Engineer: A phenylalanine on a helix sits in the middle of the site this nanobody covers. The target is a polymerase nucleotidyl transferase domain-containing protein from Campylobacterota.

The target sequence is: MPDKNQILSTLRAYKEEYGNRYGIEEIGIFGSYARGDAKEDSDVDIFLKLRHSNLFLLSRIRIELEELLGIHTDLVQLRERMNQSLKKHIEQEAISA

The starting nanobody is: QVQLQESGGGLVQAGGSLRLSCAKSGRTYDVVVMGWFRQAPGKEREFVAAISWNDGSTNYADSVKGRFTILRDKGMNTAYLQMNSLEPEDTAVYYCAAEAVSRLTGRLQLFWGQGTQVTVSS

A model of the two together, with the target as the first chain:
Amino acid sequence: MPDKNQILSTLRAYKEEYGNRYGIEEIGIFGSYARGDAKEDSDVDIFLKLRHSNLFLLSRIRIELEELLGIHTDLVQLRERMNQSLKKHIEQEAISA
Amino acid sequence: QVQLQESGGGLVQAGGSLRLSCAKSGRTYDVVVMGWFRQAPGKEREFVAAISWNDGSTNYADSVKGRFTILRDKGMNTAYLQMNSLEPEDTAVYYCAAEAVSRLTGRLQLFWGQGTQVTVSS
Repeated sequence: MPDKNQILSTLRAYKEEYGNRYGIEEIGIFGSYARGDAKEDSDVDIFLKLRHSNLFLLSRIRIELEELLGIHTDLVQLRERMNQSLKKHIEQEAISA
Repeated sequence: QVQLQESGGGLVQAGGSLRLSCAKSGRTYDVVVMGWFRQAPGKEREFVAAISWNDGSTNYADSVKGRFTILRDKGMNTAYLQMNSLEPEDTAVYYCAAEAVSRLTGRLQLFWGQGTQVTVSS
């Protein structure tokens, strides 16, 4: 089970490698890994901001990150128009890579 | 090997409807997303619509939202694009795309169909 710093380092490297190609403006973690209370079966909760998005891009990013991290990931795109409670929750816990 | 068999398309008057279909063959890949892009002469290929294979969630380009509907039949590994209220600006070659994971290697790969002409006359 990777720790928080290993996850953030992986996300940082991913953004450096693919950020321009995929239009990644920001990427980071929230949820149990960000709080430090993740269990062995916890998913990694990842947030990102994209300049332009579609389901092909989101699915590619999720699968590539799961391969790099070796853990199931939940990917949430931060958008202006989204559930505002969820957006606030993510922003309160967010740790940007 | 994966092949995307496309059908539908053709010539239609403005205001008309067409339905495209795209069937994935081959059993060595599991679909993650299917959808369509389109390319008009002299323009770049642009996103039209996509559907997530697992949960059925969809997304659409703003230019087609409300007029086009994407659907899936998981049993037939087939996606459908229902295109209503067609406008001359919808004239393009429509390309089916599938993002799928190899069962043998785990590698994600994007597959393209051959393209289907849709022509909308005024």

How do the two meet?

Analyst: The structures here are modeled, so every effect on binding is a prediction, not a measurement. Numbering runs sequentially along each chain, without an antibody scheme.

That phenylalanine is target Phe56, and the binder surrounds it with Val33, Phe37, Phe47, Ala50, Ala97, Glu99 and Leu110. To one side, binder Asn59 lies against target Asn54 and Leu55. To the other, binder Val32 and Leu108 meet target Ile63.

Engineer: What does L110E in CDR3 do?

Analyst: Predicted affinity decreases. Binder Leu110 rests against target Phe56, and glutamate probably suffers from bringing a charge to that nonpolar ring. This design has no reliable modeled pose, so its new contacts are unknown.

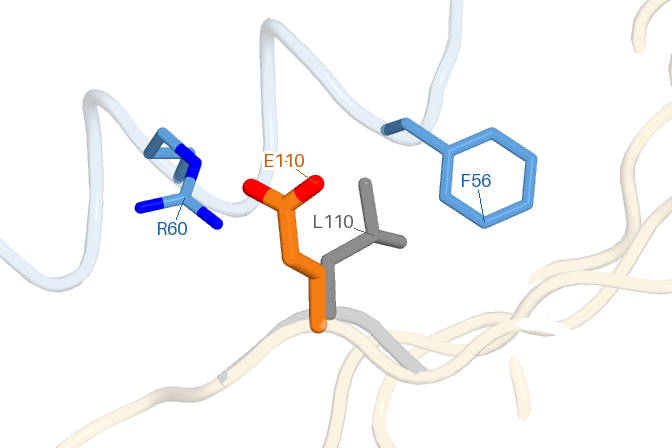
L110E is overlaid on the earlier pose, with the old side chain gray, the new one orange, and target Phe56 and Arg60 blue. Throughout, dashed lines are the polar contacts of just the one model drawn; the text follows the consensus of the predictions, so the two can differ.

Engineer: And L110E together with V32I in CDR1?

Analyst: The pair also decreases predicted affinity. Isoleucine adds a carbon where binder Val32 meets target Ile63, but the complex is too uncertain to show whether it fits. L110E is unfavorable alone, so this says little about V32I.

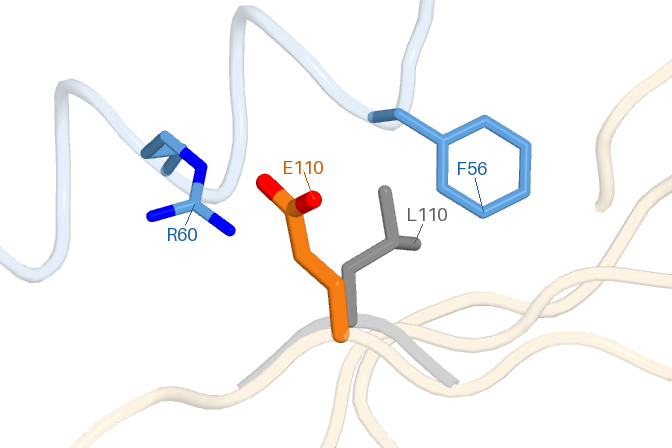
L110E is placed on the earlier pose beside target Phe56 and Arg60.

Engineer: What about G35N in CDR1?

Analyst: There is a decrease in predicted affinity. Binder Gly35 only grazes target Phe56. Having no side chain, it may leave room for the ring that a polar asparagine would take up, though no dependable pose confirms this.

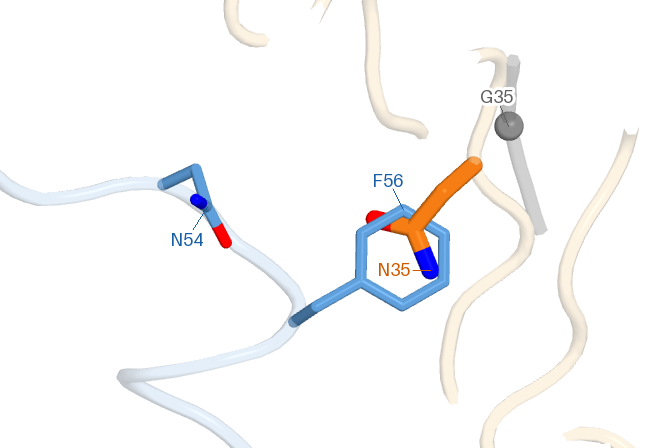
G35N is overlaid on the earlier pose near target Asn54 and Phe56.

Engineer: How does V32A fare?

Analyst: It decreases predicted affinity. Binder Val32 leans on target Ile63, and alanine, with two fewer methyl groups, may fall short of that hydrophobic partner. Where the alanine ends up is unresolved.

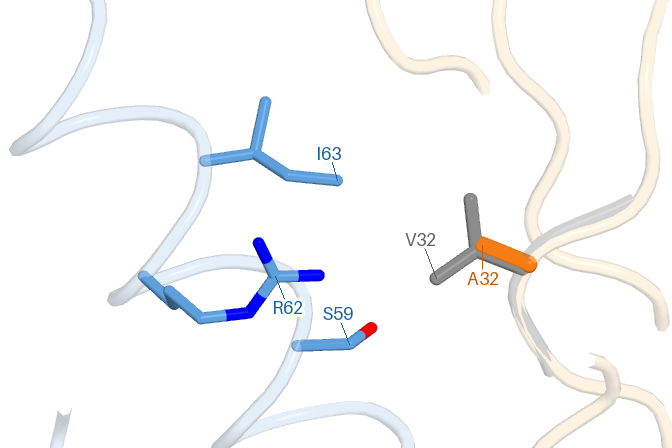
V32A appears on the earlier pose with target Ser59, Arg62 and Ile63.

Engineer: Suppose N54R in the binder's CDR2 accompanies L110E.

Analyst: Predicted affinity again decreases. The binder's Asn54 has no consistent target contact, and the new design cannot be placed with confidence. Losing leucine beside target Phe56 could be explanation enough, so the arginine's effect is unknown.

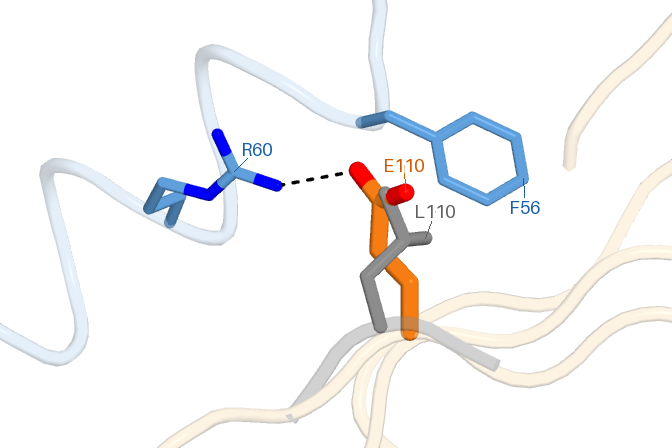
L110E is shown with target Phe56 and Arg60.

Engineer: What happens with L108Y in CDR3?

Analyst: That swap decreases predicted affinity. Binder Leu108 lies across target Arg60 and Ile63. Tyrosine's long, rigid ring may be hard to accommodate against the helix, but there is no trustworthy pose to check.

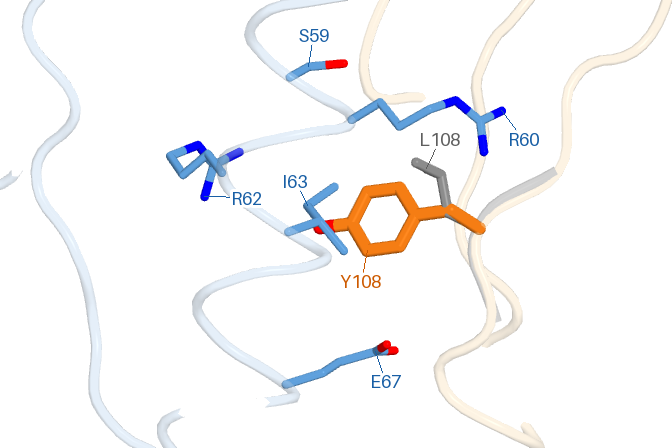
L108Y is set on the earlier pose among target Ser59, Arg60, Arg62, Ile63 and Glu67.

Engineer: And L110N?

Analyst: Predicted affinity decreases here too. The new contacts are uncertain, but asparagine is neutral, so charge alone cannot explain the results at binder position 110. Asparagine and glutamate more likely share a problem, the loss of leucine's hydrophobic surface against target Phe56. The starting sequence is still the working design.

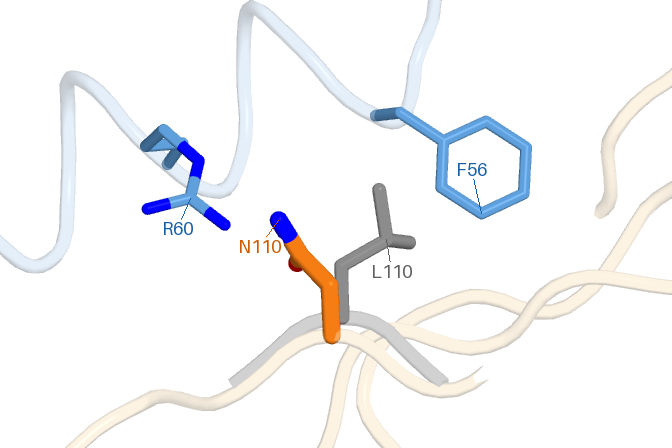
L110N is overlaid on the earlier pose next to target Phe56 and Arg60.

Engineer: What does E99L in CDR3 give?

Analyst: Predicted affinity increases greatly, and this becomes the working design. Binder Glu99 touches target Phe56 and Arg60, hydrogen-bonds to Ser59 and forms a salt bridge with Arg60. Leucine gives up both polar interactions and packs against all three residues.

A carboxylate must shed water to enter an interface, and beside an aromatic ring its polar bonds may not repay that cost. Leucine plausibly suits both the ring and the aliphatic stretch of the arginine.

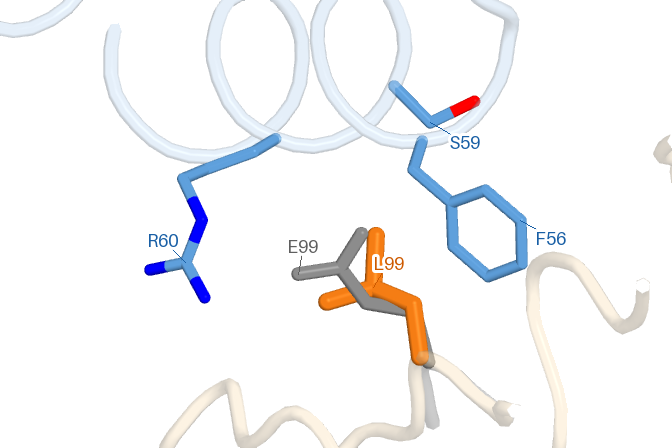
E99L is shown with target Phe56, Ser59 and Arg60.

Engineer: With Leu99 in place, what about T58K in CDR2 plus L108Q?

Analyst: Relative to the working design, predicted affinity decreases. Binder position 58 only brushes target Leu55 with either side chain. Gln108 keeps the contacts with target Arg60 and Ile63 and adds a hydrogen bond to the Arg60 backbone. That bond may not offset burying an amide, although the two swaps cannot be separated.

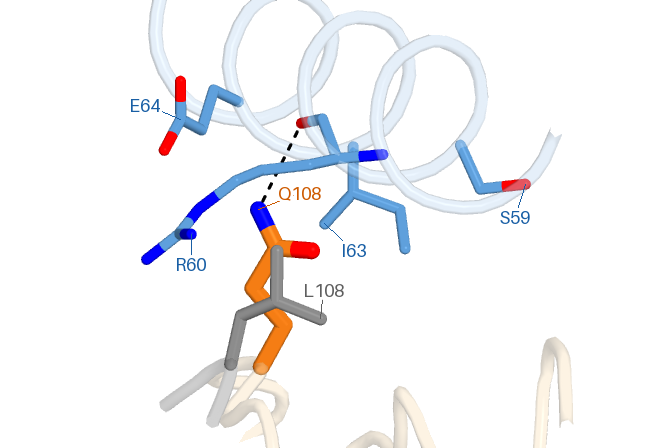
L108Q appears beside target Ser59, Arg60, Ile63 and Glu64.

Engineer: How do S57W and N59W, both in CDR2, turn out?

Analyst: They bring a large decrease in predicted affinity. Binder Ser57 hardly reaches target Leu55, whereas Asn59 sits against target Asn54 and Leu55 and hydrogen-bonds to the Leu55 backbone. Two tryptophans could crowd this edge and cost that bond, but the model settles on no clear arrangement.

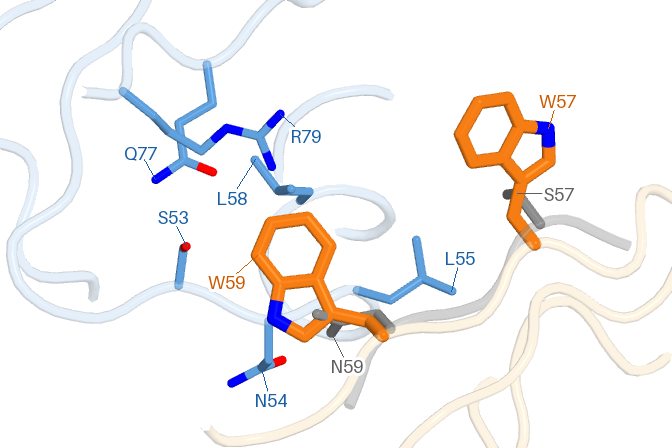
S57W and N59W are drawn with target residues including Asn54, Leu55 and Leu58.

Engineer: What about S52D in CDR2 with L110W?

Analyst: Predicted affinity decreases sharply. Binder position 52 stays at the fringe of target Leu55, and Trp110 meets target Phe56 as leucine does, so the contacts do not explain the drop. The added charge, the larger ring or both could be responsible.

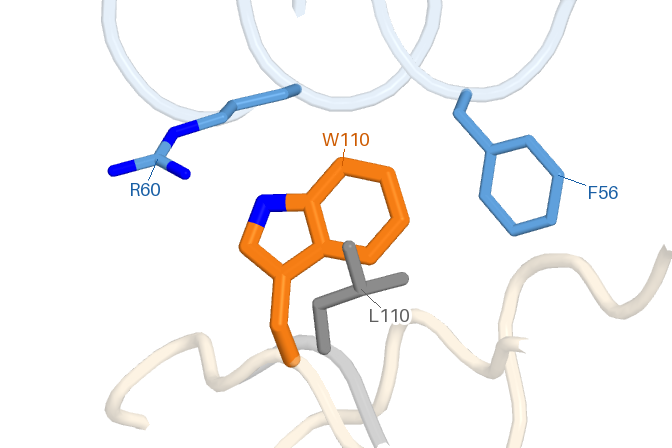
L110W is shown next to target Phe56 and Arg60.

Engineer: And N59I combined with L99R?

Analyst: The decrease in predicted affinity is large. Isoleucine's side chain cannot hydrogen-bond to the target Leu55 backbone, and arginine replaces binder Leu99 with a positive charge near target Arg60. Either could hurt, and the new geometry is too doubtful to say which.

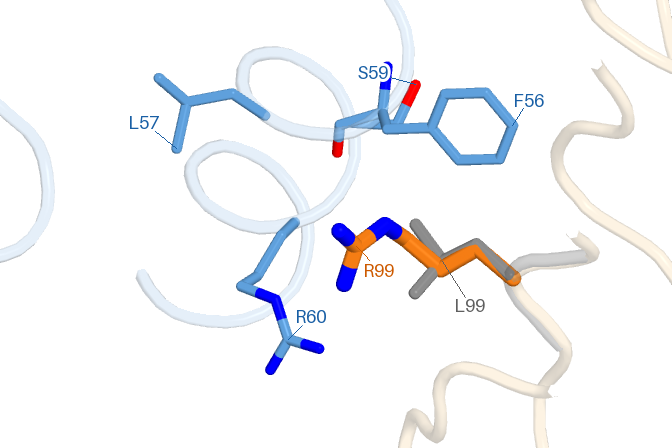
L99R is laid onto the earlier pose with target Phe56, Leu57, Ser59 and Arg60.

Engineer: What comes of L108T with L110F?

Analyst: Together they decrease predicted affinity. Binder Thr108 keeps target Ile63 but loses leucine's contact with Arg60, while Phe110 still lies against target Phe56. The lost contact is a plausible cause, though the aromatic swap may contribute.

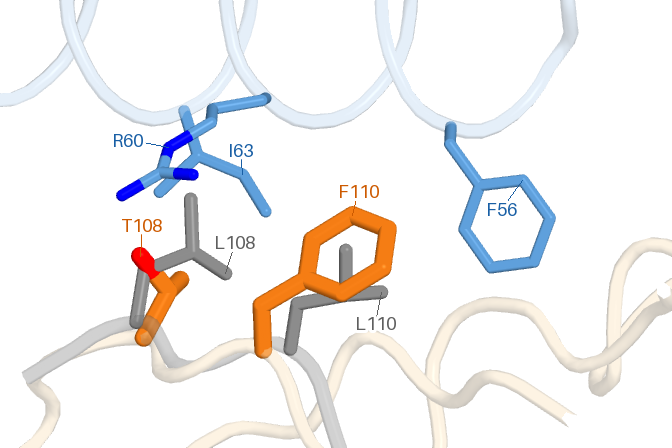
L108T and L110F appear with target Phe56, Arg60 and Ile63.

Engineer: How about G35M with A50V in CDR2?

Analyst: Predicted affinity decreases steeply. Binder Ala50 touches target Leu55 and Phe56, and Gly35 is just within reach of the same ring. No reliable pose emerges, but enlarging both may fill the space Phe56 needs, however hydrophobic the new side chains are.

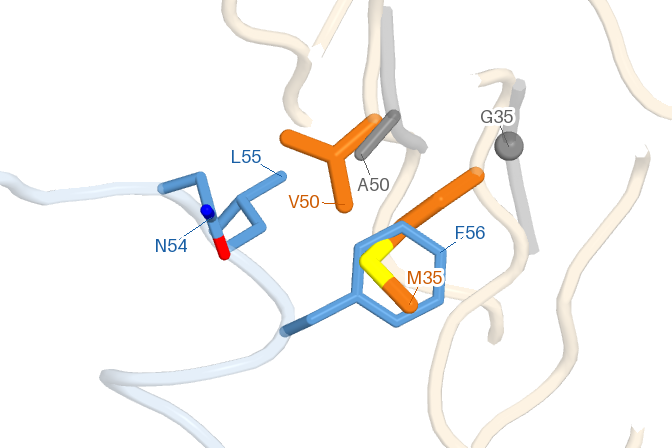
G35M and A50V are overlaid on the earlier pose near target Asn54, Leu55 and Phe56.

Engineer: What does L99M do alone?

Analyst: It greatly decreases predicted affinity. Methionine retains the contacts with target Phe56 and Arg60 but loses the one with Ser59. Both side chains are hydrophobic, so shape seems to matter, with branched leucine perhaps filling this spot better than a flexible, unbranched chain.

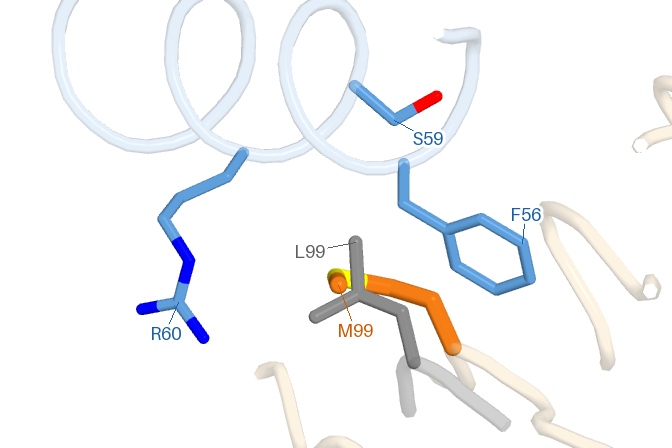
L99M is drawn beside target Phe56, Ser59 and Arg60.

Engineer: And A97P with L99A, both in CDR3?

Analyst: This design shows a large decrease in predicted affinity. Binder Ala97 and Leu99 both line the space around target Phe56. Alanine at 99 removes most of the side chain that also reaches target Ser59 and Arg60, and proline could distort the base of the loop. With the placement uncertain, both remain conjectures.

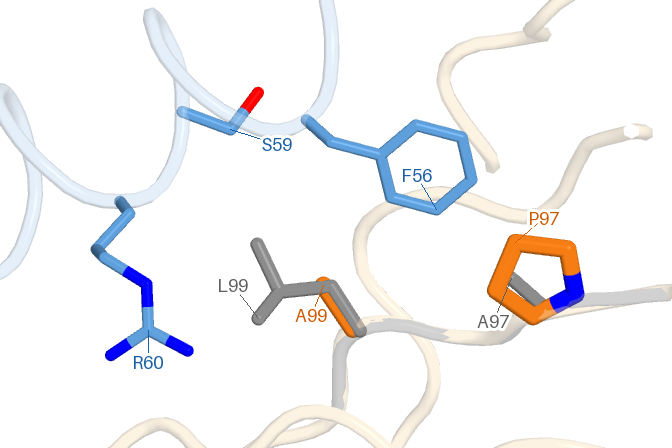
A97P and L99A are set on the earlier pose with target Phe56, Ser59 and Arg60.

Engineer: What about M34I in CDR1 with L108P?

Analyst: Predicted affinity increases, and both swaps join the working design. Binder position 34 only skims target Phe56 before and after. Pro108 keeps target Arg60 and Ile63 and adds Glu64, while the unchanged binder Val101 gains a contact with target Ile63. Proline restricts the backbone and may settle CDR3 against the helix. The new contacts are in that loop, but neither swap is tested alone, so the gain belongs to the pair.

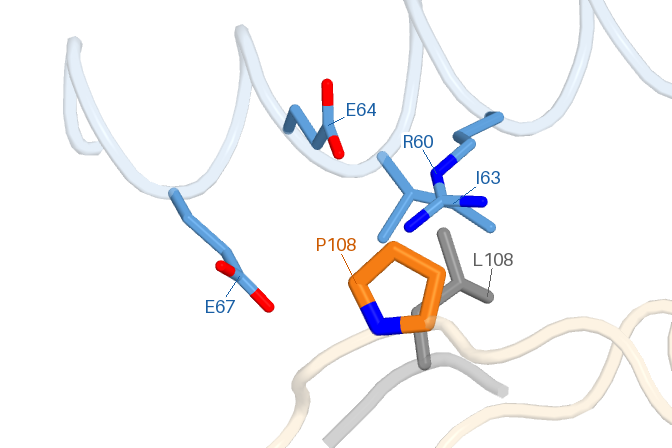
L108P is shown with target Arg60, Ile63, Glu64 and Glu67.

Engineer: Which design is best overall?

Analyst: The one carrying M34I, E99L and L108P. Its predicted affinity is far higher than that of the starting nanobody, and its interface is modeled with confidence.

Its sequence is: QVQLQESGGGLVQAGGSLRLSCAKSGRTYDVVVIGWFRQAPGKEREFVAAISWNDGSTNYADSVKGRFTILRDKGMNTAYLQMNSLEPEDTAVYYCAALAVSRLTGRPQLFWGQGTQVTVSS

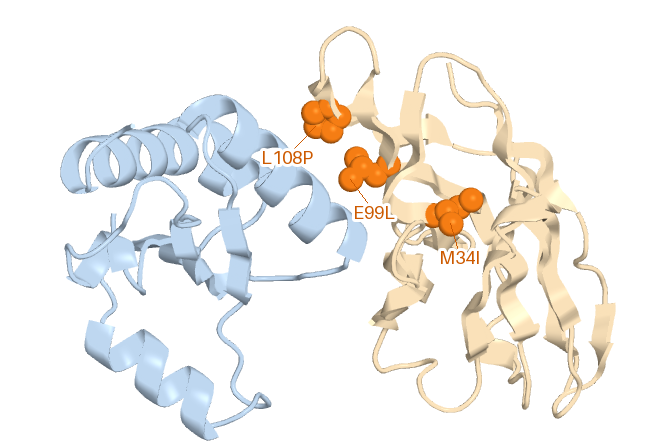
The whole complex shows the target in pale blue and the binder in pale orange, with the M34I, E99L and L108P side chains as orange spheres.

Engineer: So what does this target want from a binder?

Analyst: The predictions favor a close-fitting hydrophobic pocket for target Phe56, built from binder Val33, Ala50, Ala97, Leu99 and Leu110 with the framework's Phe37 and Phe47. The clearest preference is leucine at 99, well ahead of both a salt-bridging glutamate and methionine. Leucine also fares best among the residues tried at 110, and glycine is preferred to asparagine at 35.

Along the helix, they favor compact nonpolar side chains, with binder Val32, Val101 and Pro108 against target Ile63 and the proline also reaching target Arg60 and Glu64. Support for that proline comes only in combination with binder Ile34. At the other edge, the favored design keeps binder Asn59 and its hydrogen bond to the target Leu55 backbone.

Single swaps argue against polar residues at binder position 110, alanine at 32 and tyrosine at 108. Paired swaps suggest, less firmly, avoiding extra bulk at 35 and 50, tryptophans at 57 and 59, aromatics at 110, polar residues at 108, and arginine or alanine at 99. Along this helix, the predictions appear to reward nonpolar fit more than an extra hydrogen bond or salt bridge.